The target is a DUF3833 family protein from Neptunomonas, or possibly one domain of it.

Target sequence: MYLCNRVGGQVSDSSFCQPTLNIFEYFRGKTQAAGLFEDRFGRIQRSFVVSVDGTVDEGNLTLDEHFIFDDGKKEHRIWRIQNRAGSYIGFADDIPSQARGKAEGNRFSWRYQMALRAGGIPIKFAFDDKMVLFSGGVMVSRARITKWGLHVGTVTIVFTKED

The binder is a helical miniprotein of 67 residues.

Starting sequence: MSEDIKIFKKILEIMNEPDTPEELEKMIELMAELSDEELEKFIKILKDFNPDFGDEIEERVEKKREK

Computed backbone of the complex, before any changes:
């Protein structure tokens, strides 16, 4: 276990030295993830894997996400994310309003509403997504999903870098 | 335009707004005004999507209609 080294102002390998999370740098290239959805009673209802291909071009981060769920269904989402002086703004086709986020140390917060179809009706659910980066390139995200203030469920995803 | 159609349009508008606890009460009141047939259909859609959420909404609507 390494301790944070303050000599010379450099951060070294330590369990007490948490890496800074820059989602532009973290997601650059290929990222793999596995996740699960829990209902409001904590029962695991779905699990999935995600392949993320991230590119950075002129201050824009594009995340090309490919989901495979445990029932064999596939889903595709493209995020386009901008950093405006520490305030992050994001867009995706199934996000009817812009997502908003901020970074703080090894953490990133991301809020958005996603339209999901239930019986052919688009229903917006609020997502409050919090991410934490650990040493070794492991990032854990947990999103709380609500509708009308009621807890619908929680999504937990663990990301790892391929590079 | 039937009353169910007018109520359903308001419901869809609220479903596409940012979520707050205050909007929940508006939704429950609107759903409680639907005919039995349309309410049953809408509740089934919610339950098919998320059974526990659908059950809670159904319970709240039934309680509202008892008044």
């Amino acid at each position: 276990m390494y301790l944070c080294n303050r000599v010379g102002g450099q951060v070294s390998d330590s369990s007490f030295c948490q890496p800074t999370l820059n989602i532009f740098e973290y997601f650059r290239g290929k990222t793999q993830a596995a996740g699960l959805f829990e209902d409001r009673f904590g029962r695991i209802q779905r699990s999935f894997v995600v392949s993320v291909d991230g590119t950075v071009d002129e201050g824009n981060l594009t995340l090309d996400e490919h989901f495979i769920f445990d029932d064999g269904k596939k889903e595709h989402r493209i995020w386009r994310i901008q950093n405006r002086a520490g305030s992050y703004i994001g867009f995706a086709d199934d996000i009817p309003s812009q997502a908003r986020g901020k970074a703080e140390g090894n953490r990133f917060s991301w809020r958005y509403q996603m339209a999901l179809r239930a019986g052919g009706i688009p229903i917006k659910f609020a997502f409050d997504d919090k991410m934490v980066l650990f040493s070794g390139g492991v990032m854990v995200s947990r999103a709380r999903i609500t509708k009308w203030g009621l807890h619908v469920g929680t999504v937990t995803i663990v990301f790892t870098k391929e590079d | 335009m039937s009353e169910d159609i007018k109520i359903f349009k308001k419901i869809l508008e609220i479903m596409n707004e940012p979520d707050t606890p205050e909007e929940l009460e508006k939704m429950i009141e609107l759903m409680a005004e639907l005919s039995d047939e349309e309410l049953e259909k809408f509740i089934k859609i919610l339950k098919d999507f998320n059974p526990d959420f659908g059950d809670e909404i159904e319970e709240r609507v039934e309680k509202k209609r008892e008044k």

The site spans strands and loops of the target. It includes a largely nonpolar stretch from L116 to F125, a segment from K147 to V152, and a charged and aromatic patch around R40. All structures and effects on binding here come from a computer's predictions, not from measurement. Each mutant is compared with the template, the best design up to that point.

## Position 17

What does E17→R do in the binder's first helix? The predicted effect is negligible, and the starting design remains the template. Neither version has a reliable placement on the target, so no contacts can be compared.

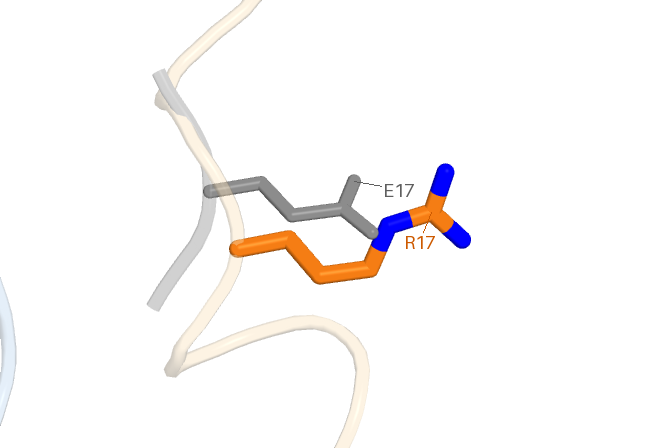
E17→R, with the old side chain in gray and the new in orange; target residues, blue in the close-ups, are too distant to appear here. These views use one predicted model apiece and draw its polar contacts as dashes; the discussion ignores those that don't recur across predictions.

## Position 15

How does M15→L, in the same helix, fare? The predicted effect is strongly positive, and this mutant becomes the template. The binder now settles into a definite position, with L15 against the target's I123 and W148. Leucine is branched and less flexible than methionine, which may help it fit between these nonpolar side chains.

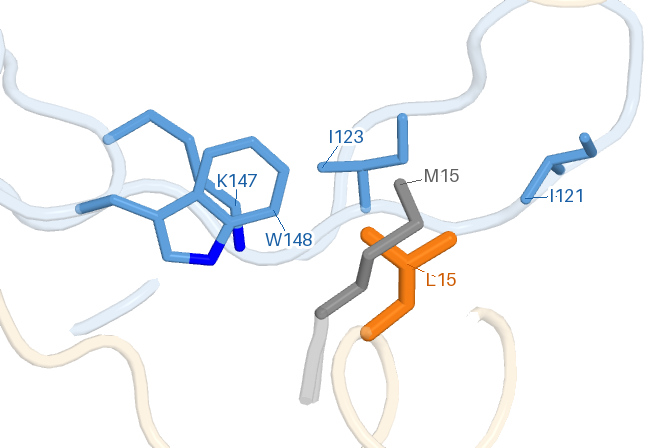
M15→L with the target's I121, I123, K147 and W148.

## Position 45

What comes of I45→F in the third helix? It has a negative predicted effect and is not kept. Isoleucine rests on the target's A118, and phenylalanine also reaches I121 and I123. However, the binder's F49 loses the target's L116 and R117, and its L24 loses L150. The ring may be displacing useful contacts nearby.

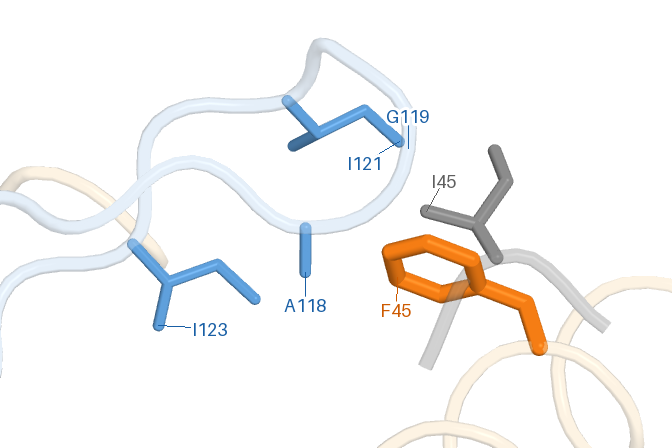
I45→F with the target's A118, G119, I121 and I123.

## Position 24

What happens with L24→G in the second helix? The template stays, as the predicted effect is negative. L24 lies against the target's W148 and L150, whereas the mutant cannot be placed reliably. Glycine removes a nonpolar side chain and tends to destabilize helices, and either could be responsible.

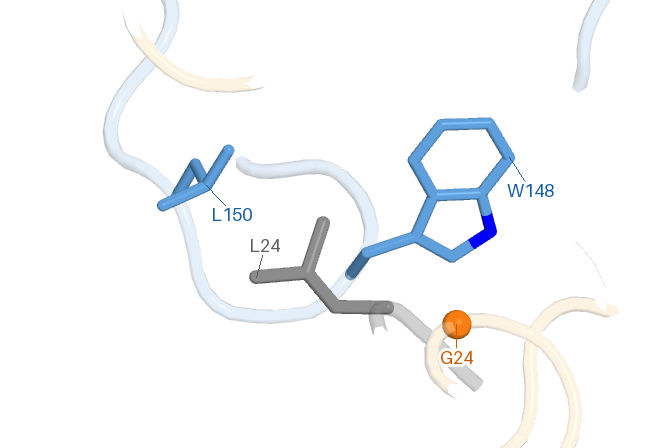
L24→G with the target's W148 and L150.

## Position 53

How does the fourth helix take F53→W? The predicted effect is negative, so phenylalanine stays. Tryptophan keeps the contacts with the target's K147, W148, L150 and V152 and adds F125. Meanwhile, the binder's D52 and E56 stop pressing against the target's D39 and R40, respectively, suggesting that the larger ring shifts the helix.

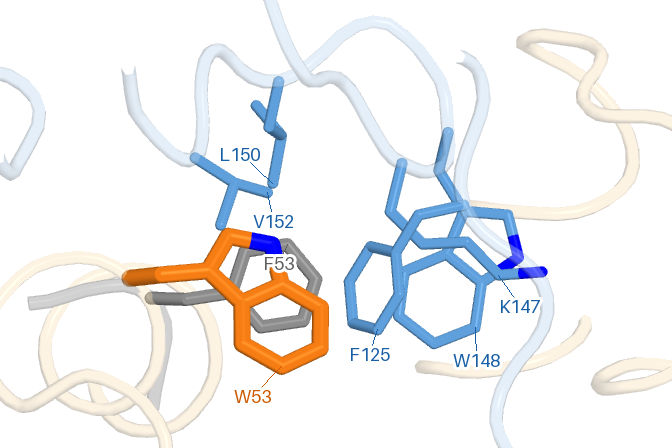
F53→W with the target's F125, K147, W148, L150 and V152.

## Position 56

What does E56→D change in that helix? Its predicted effect is positive, making this the new template. Both acids lie against the target's R40 and form a salt bridge with it. With the shorter one, the binder's I45 reaches the target's G119 and its R60 reaches L150, while its D52 leaves the like-charged D39. A small repositioning may explain the gain.

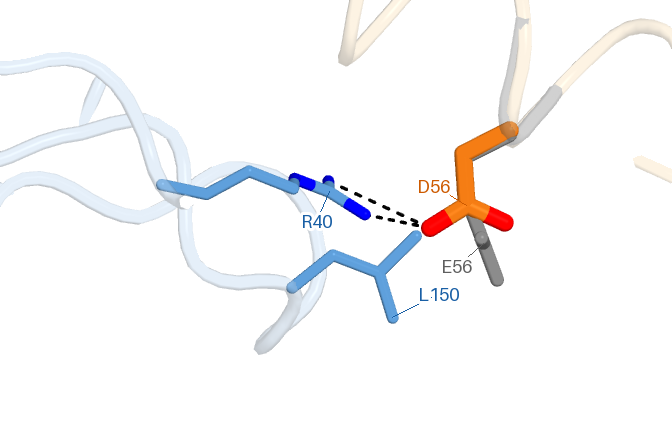
E56→D with the target's R40 and L150.

## Positions 16, 45 and 53

What about N16→M + I45→F + F53→W? Together they have a strongly negative predicted effect and are discarded. The binder loses its defined placement, and with it the backbone hydrogen bond from position 16 to the target's K124. Each aromatic edit was unfavorable alone on the previous template, but the loss here cannot be divided among the edits.

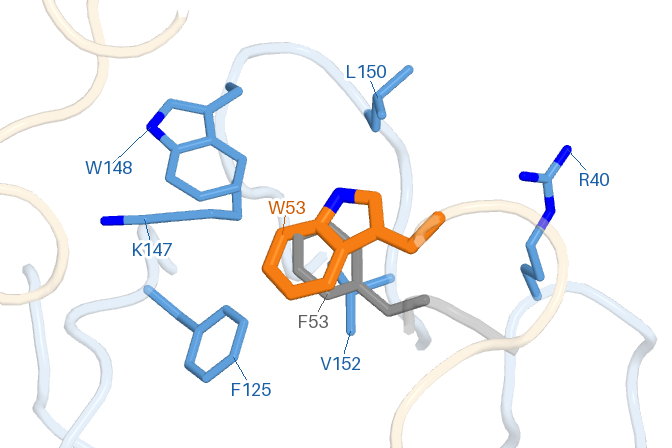
The F53→W edit with the target's R40, F125, K147, W148, L150 and V152.

## Positions 19, 21 and 57

Where does D19→L + P21→Q + I57→W lead? The predicted effect is negative and large, leaving the template unchanged. In the template, the loop residue D19 forms a salt bridge with the target's K147 and hydrogen bonds with Q113 and W148. P21 touches the target's G149, and I57 touches W148. The mutant has no dependable position, which could reflect the lost charge, the lost proline or the added bulk.

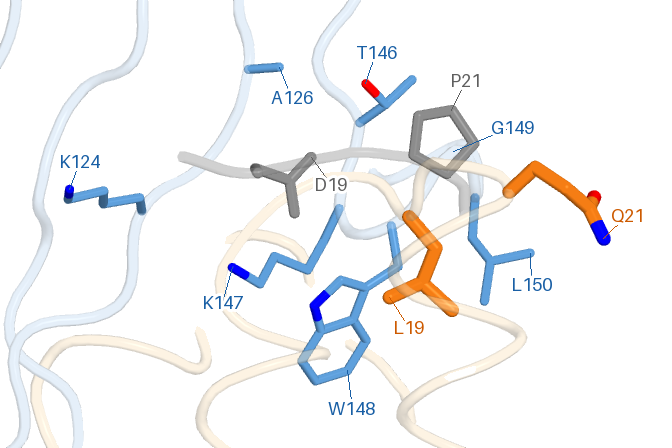
D19→L + P21→Q, laid onto the template's pose, near the target's K147, W148 and G149.

## Position 24

How does L24→G fare on the template carrying D56? Here the predicted effect is strongly negative, and leucine is retained. As before, removing the side chain that meets the target's W148 and L150 leaves the binder without a settled position. The repeat supports a role for leucine in holding this interface together.

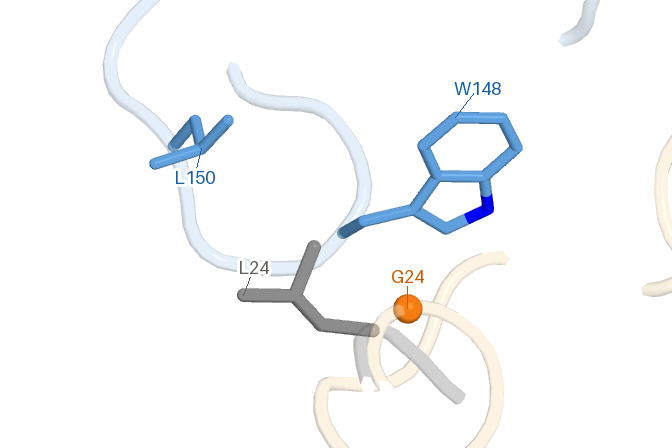
L24→G with the target's W148 and L150.

## Position 52

What follows from D52→S in the fourth helix? The predicted effect is about neutral, and the template stands. Aspartate touches the target's R40 and F41 and pairs with R43, but also sits near the negative D39. Serine keeps only F41, and the binder's D19 loses its salt bridge to the target's K147. Lost attraction and relieved repulsion may roughly cancel.

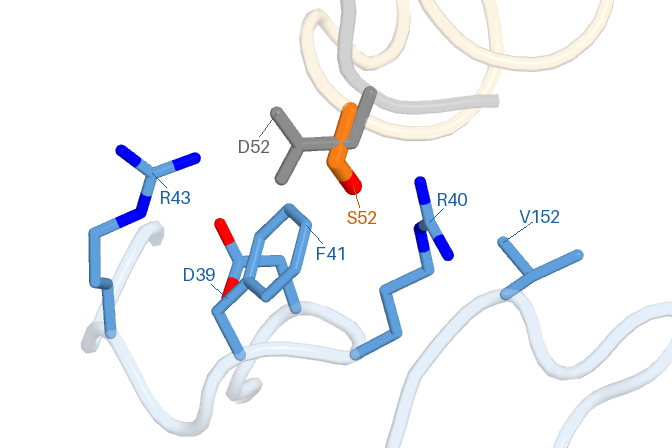
D52→S with the target's D39, R40, F41 and R43.

## Positions 18, 52 and 56

What does P18→G + D52→S + D56→E produce? The predicted effect is positive, and all three edits enter the template. P18, in the loop after the first helix, only grazes the target's Q113 and K124, while G18 makes backbone hydrogen bonds with K147 and W148. S52 touches the target's F41, and the restored E56 keeps the salt bridge to R40.

Glycine offers a backbone NH and a flexibility that proline lacks, so it may let the loop fit more closely. It is not tested alone, however, and the credit belongs to the combination.

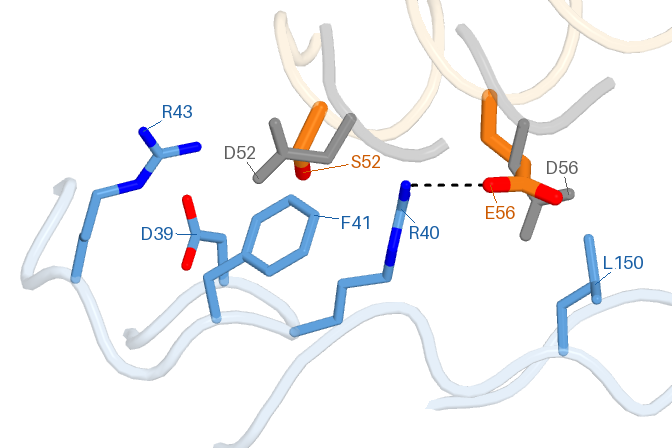
The D52→S + D56→E edits with the target's D39, R40, F41 and R43.

## Position 45

What is the result of I45→Y? A strongly negative predicted effect keeps isoleucine in place. Tyrosine hydrogen bonds to the backbone of the target's A118 but gives up I121. The binder's L12 also loses I121, and its F49 loses L116 and R117. As with phenylalanine, a ring here seems to pull F49 off its partners.

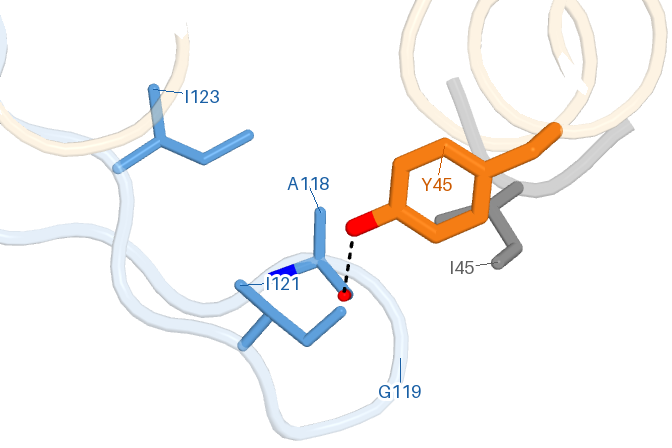
I45→Y with the target's A118, G119, I121 and I123.

## Position 23

What does E23→G do in the second helix? The edit is dropped, its predicted effect being negative. Both residues only brush the target's W148, so direct contact explains little. Glycine may loosen the helix, and contacts do shift elsewhere: the binder's L12 leaves the target's I121, and its E17 loses a salt bridge with K124.

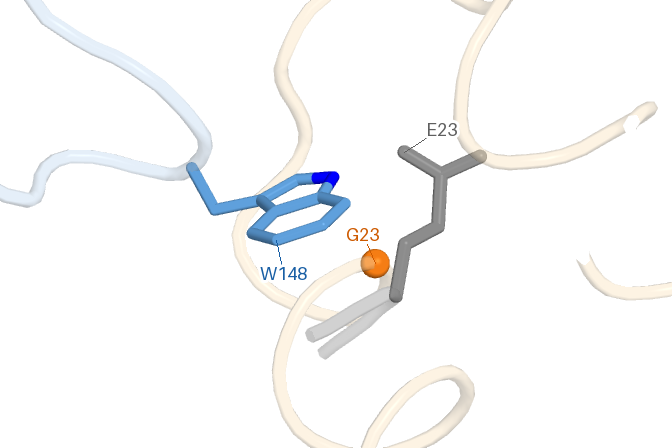
E23→G with the target's W148.

## Position 53

How does F53→M compare? There is essentially no predicted effect, and F53 stays. Phenylalanine touches the target's F125, K147, W148 and V152, while methionine holds only F125. The contacts do not explain why so little changes, though a flexible nonpolar side chain appears to be enough here.

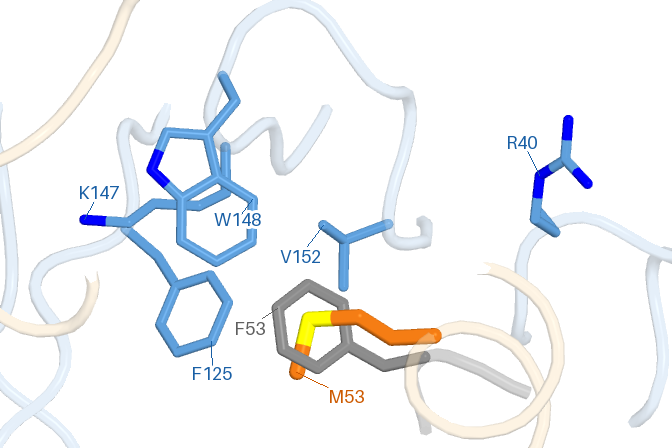
F53→M with the target's F125, K147, W148 and V152.

## Positions 12, 45 and 49

What happens with L12→K + I45→F + F49→I? The predicted effect is sharply negative, and none is kept. L12, in the first helix, rests on the target's I121, but lysine finds no stable partner. F45 extends to the target's I123, and I49 trades R117 for I123. A charge beside this nonpolar stretch and a ring at 45 are both plausible costs, though the mutant separates neither.

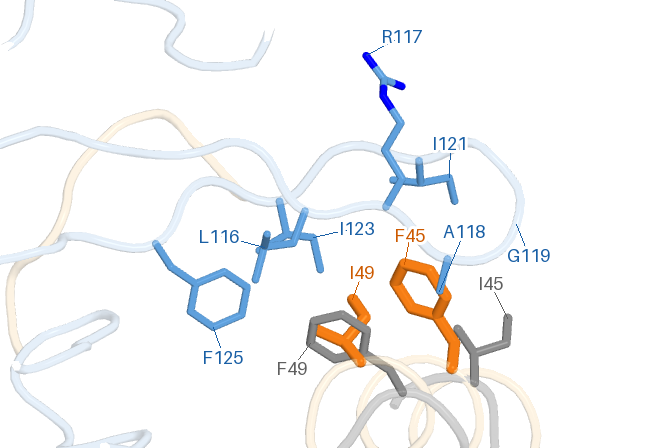
The I45→F + F49→I edits with the target's L116, R117, A118, I121, I123 and F125.

## Position 53

What does F53→W do on the template carrying G18? Its predicted effect is strongly negative, so the template holds. Tryptophan keeps all of phenylalanine's partners and adds the target's I123, so lost contacts are not the explanation. Since methionine is tolerated, the larger, rigid ring may simply fit poorly.

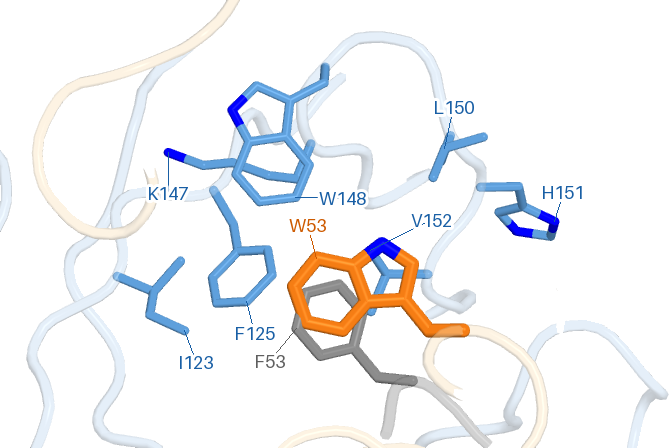
F53→W with the target's I123, F125, K147, W148 and V152.

## Position 23

What comes of E23→R? The predicted effect is close to nil, and E23 remains. Arginine leans more fully on the target's W148, while the binder's I14 loses that residue and its L12 loses I121. Glutamate and arginine both suit a helix and glycine does not, so helix stability may matter more here than charge.

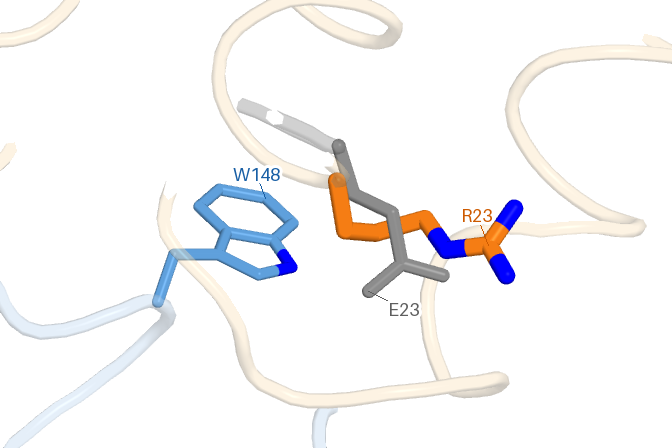
E23→R with the target's W148.

## Positions 16, 21 and 27

How does N16→M + P21→S + M27→V turn out? The predicted effect is negative, and the template is unchanged. M16 still touches the target's P122 but lacks the backbone hydrogen bonds that N16 makes with K124 and K147. In the second helix, S21 only skims the target's W148, where proline sat against it, and V27 keeps its contact with W148. Either loss could contribute.

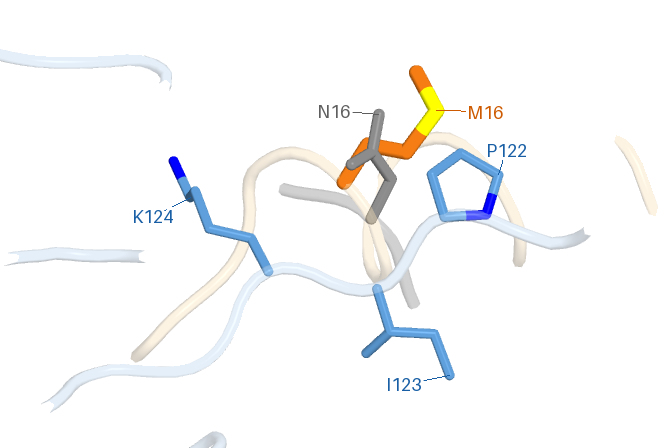
The N16→M edit with the target's P122, I123 and K124.

## The resulting design

The best design is the template carrying M15→L + P18→G + D52→S, with position 56 back at glutamate. Its predicted binding is far better than that of the start, and its interface is modelled with confidence.

Final sequence: MSEDIKIFKKILEILNEGDTPEELEKMIELMAELSDEELEKFIKILKDFNPSFGDEIEERVEKKREK

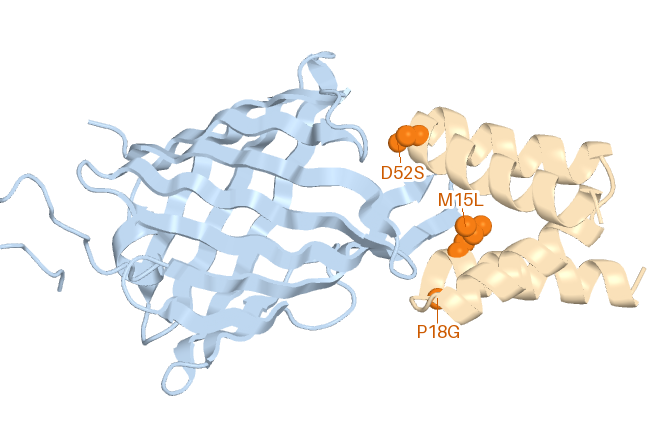
The final complex, with the target in pale blue, the binder in pale orange and the side chains that differ from the start as orange spheres.

## What the target wants

The predictions favor nonpolar side chains around the target's W148, supplied by the binder's I14, L15, P21, L24, M27 and F53. Leucine at 15 and 24 has the clearest support, and position 53 accepts phenylalanine or methionine. Along the target's L116 to F125 stretch, they favor isoleucine at 45, with L12 and F49 also contributing contacts.

Polar contacts complete the modelled interface. The binder's backbone from 14 to 18 hydrogen bonds with the target's K124, K147 and W148, with glycine at 18 favored as part of a combination. The binder's E17 pairs with the target's K124, and an acid at 56 pairs with R40. Position 52 takes serine or aspartate, and position 23 tolerates either charge.

The predictions argue against aromatic rings at 45, tryptophan at 53, and glycine at 23 or 24. Larger side chains often touch more of this target without improving predicted binding.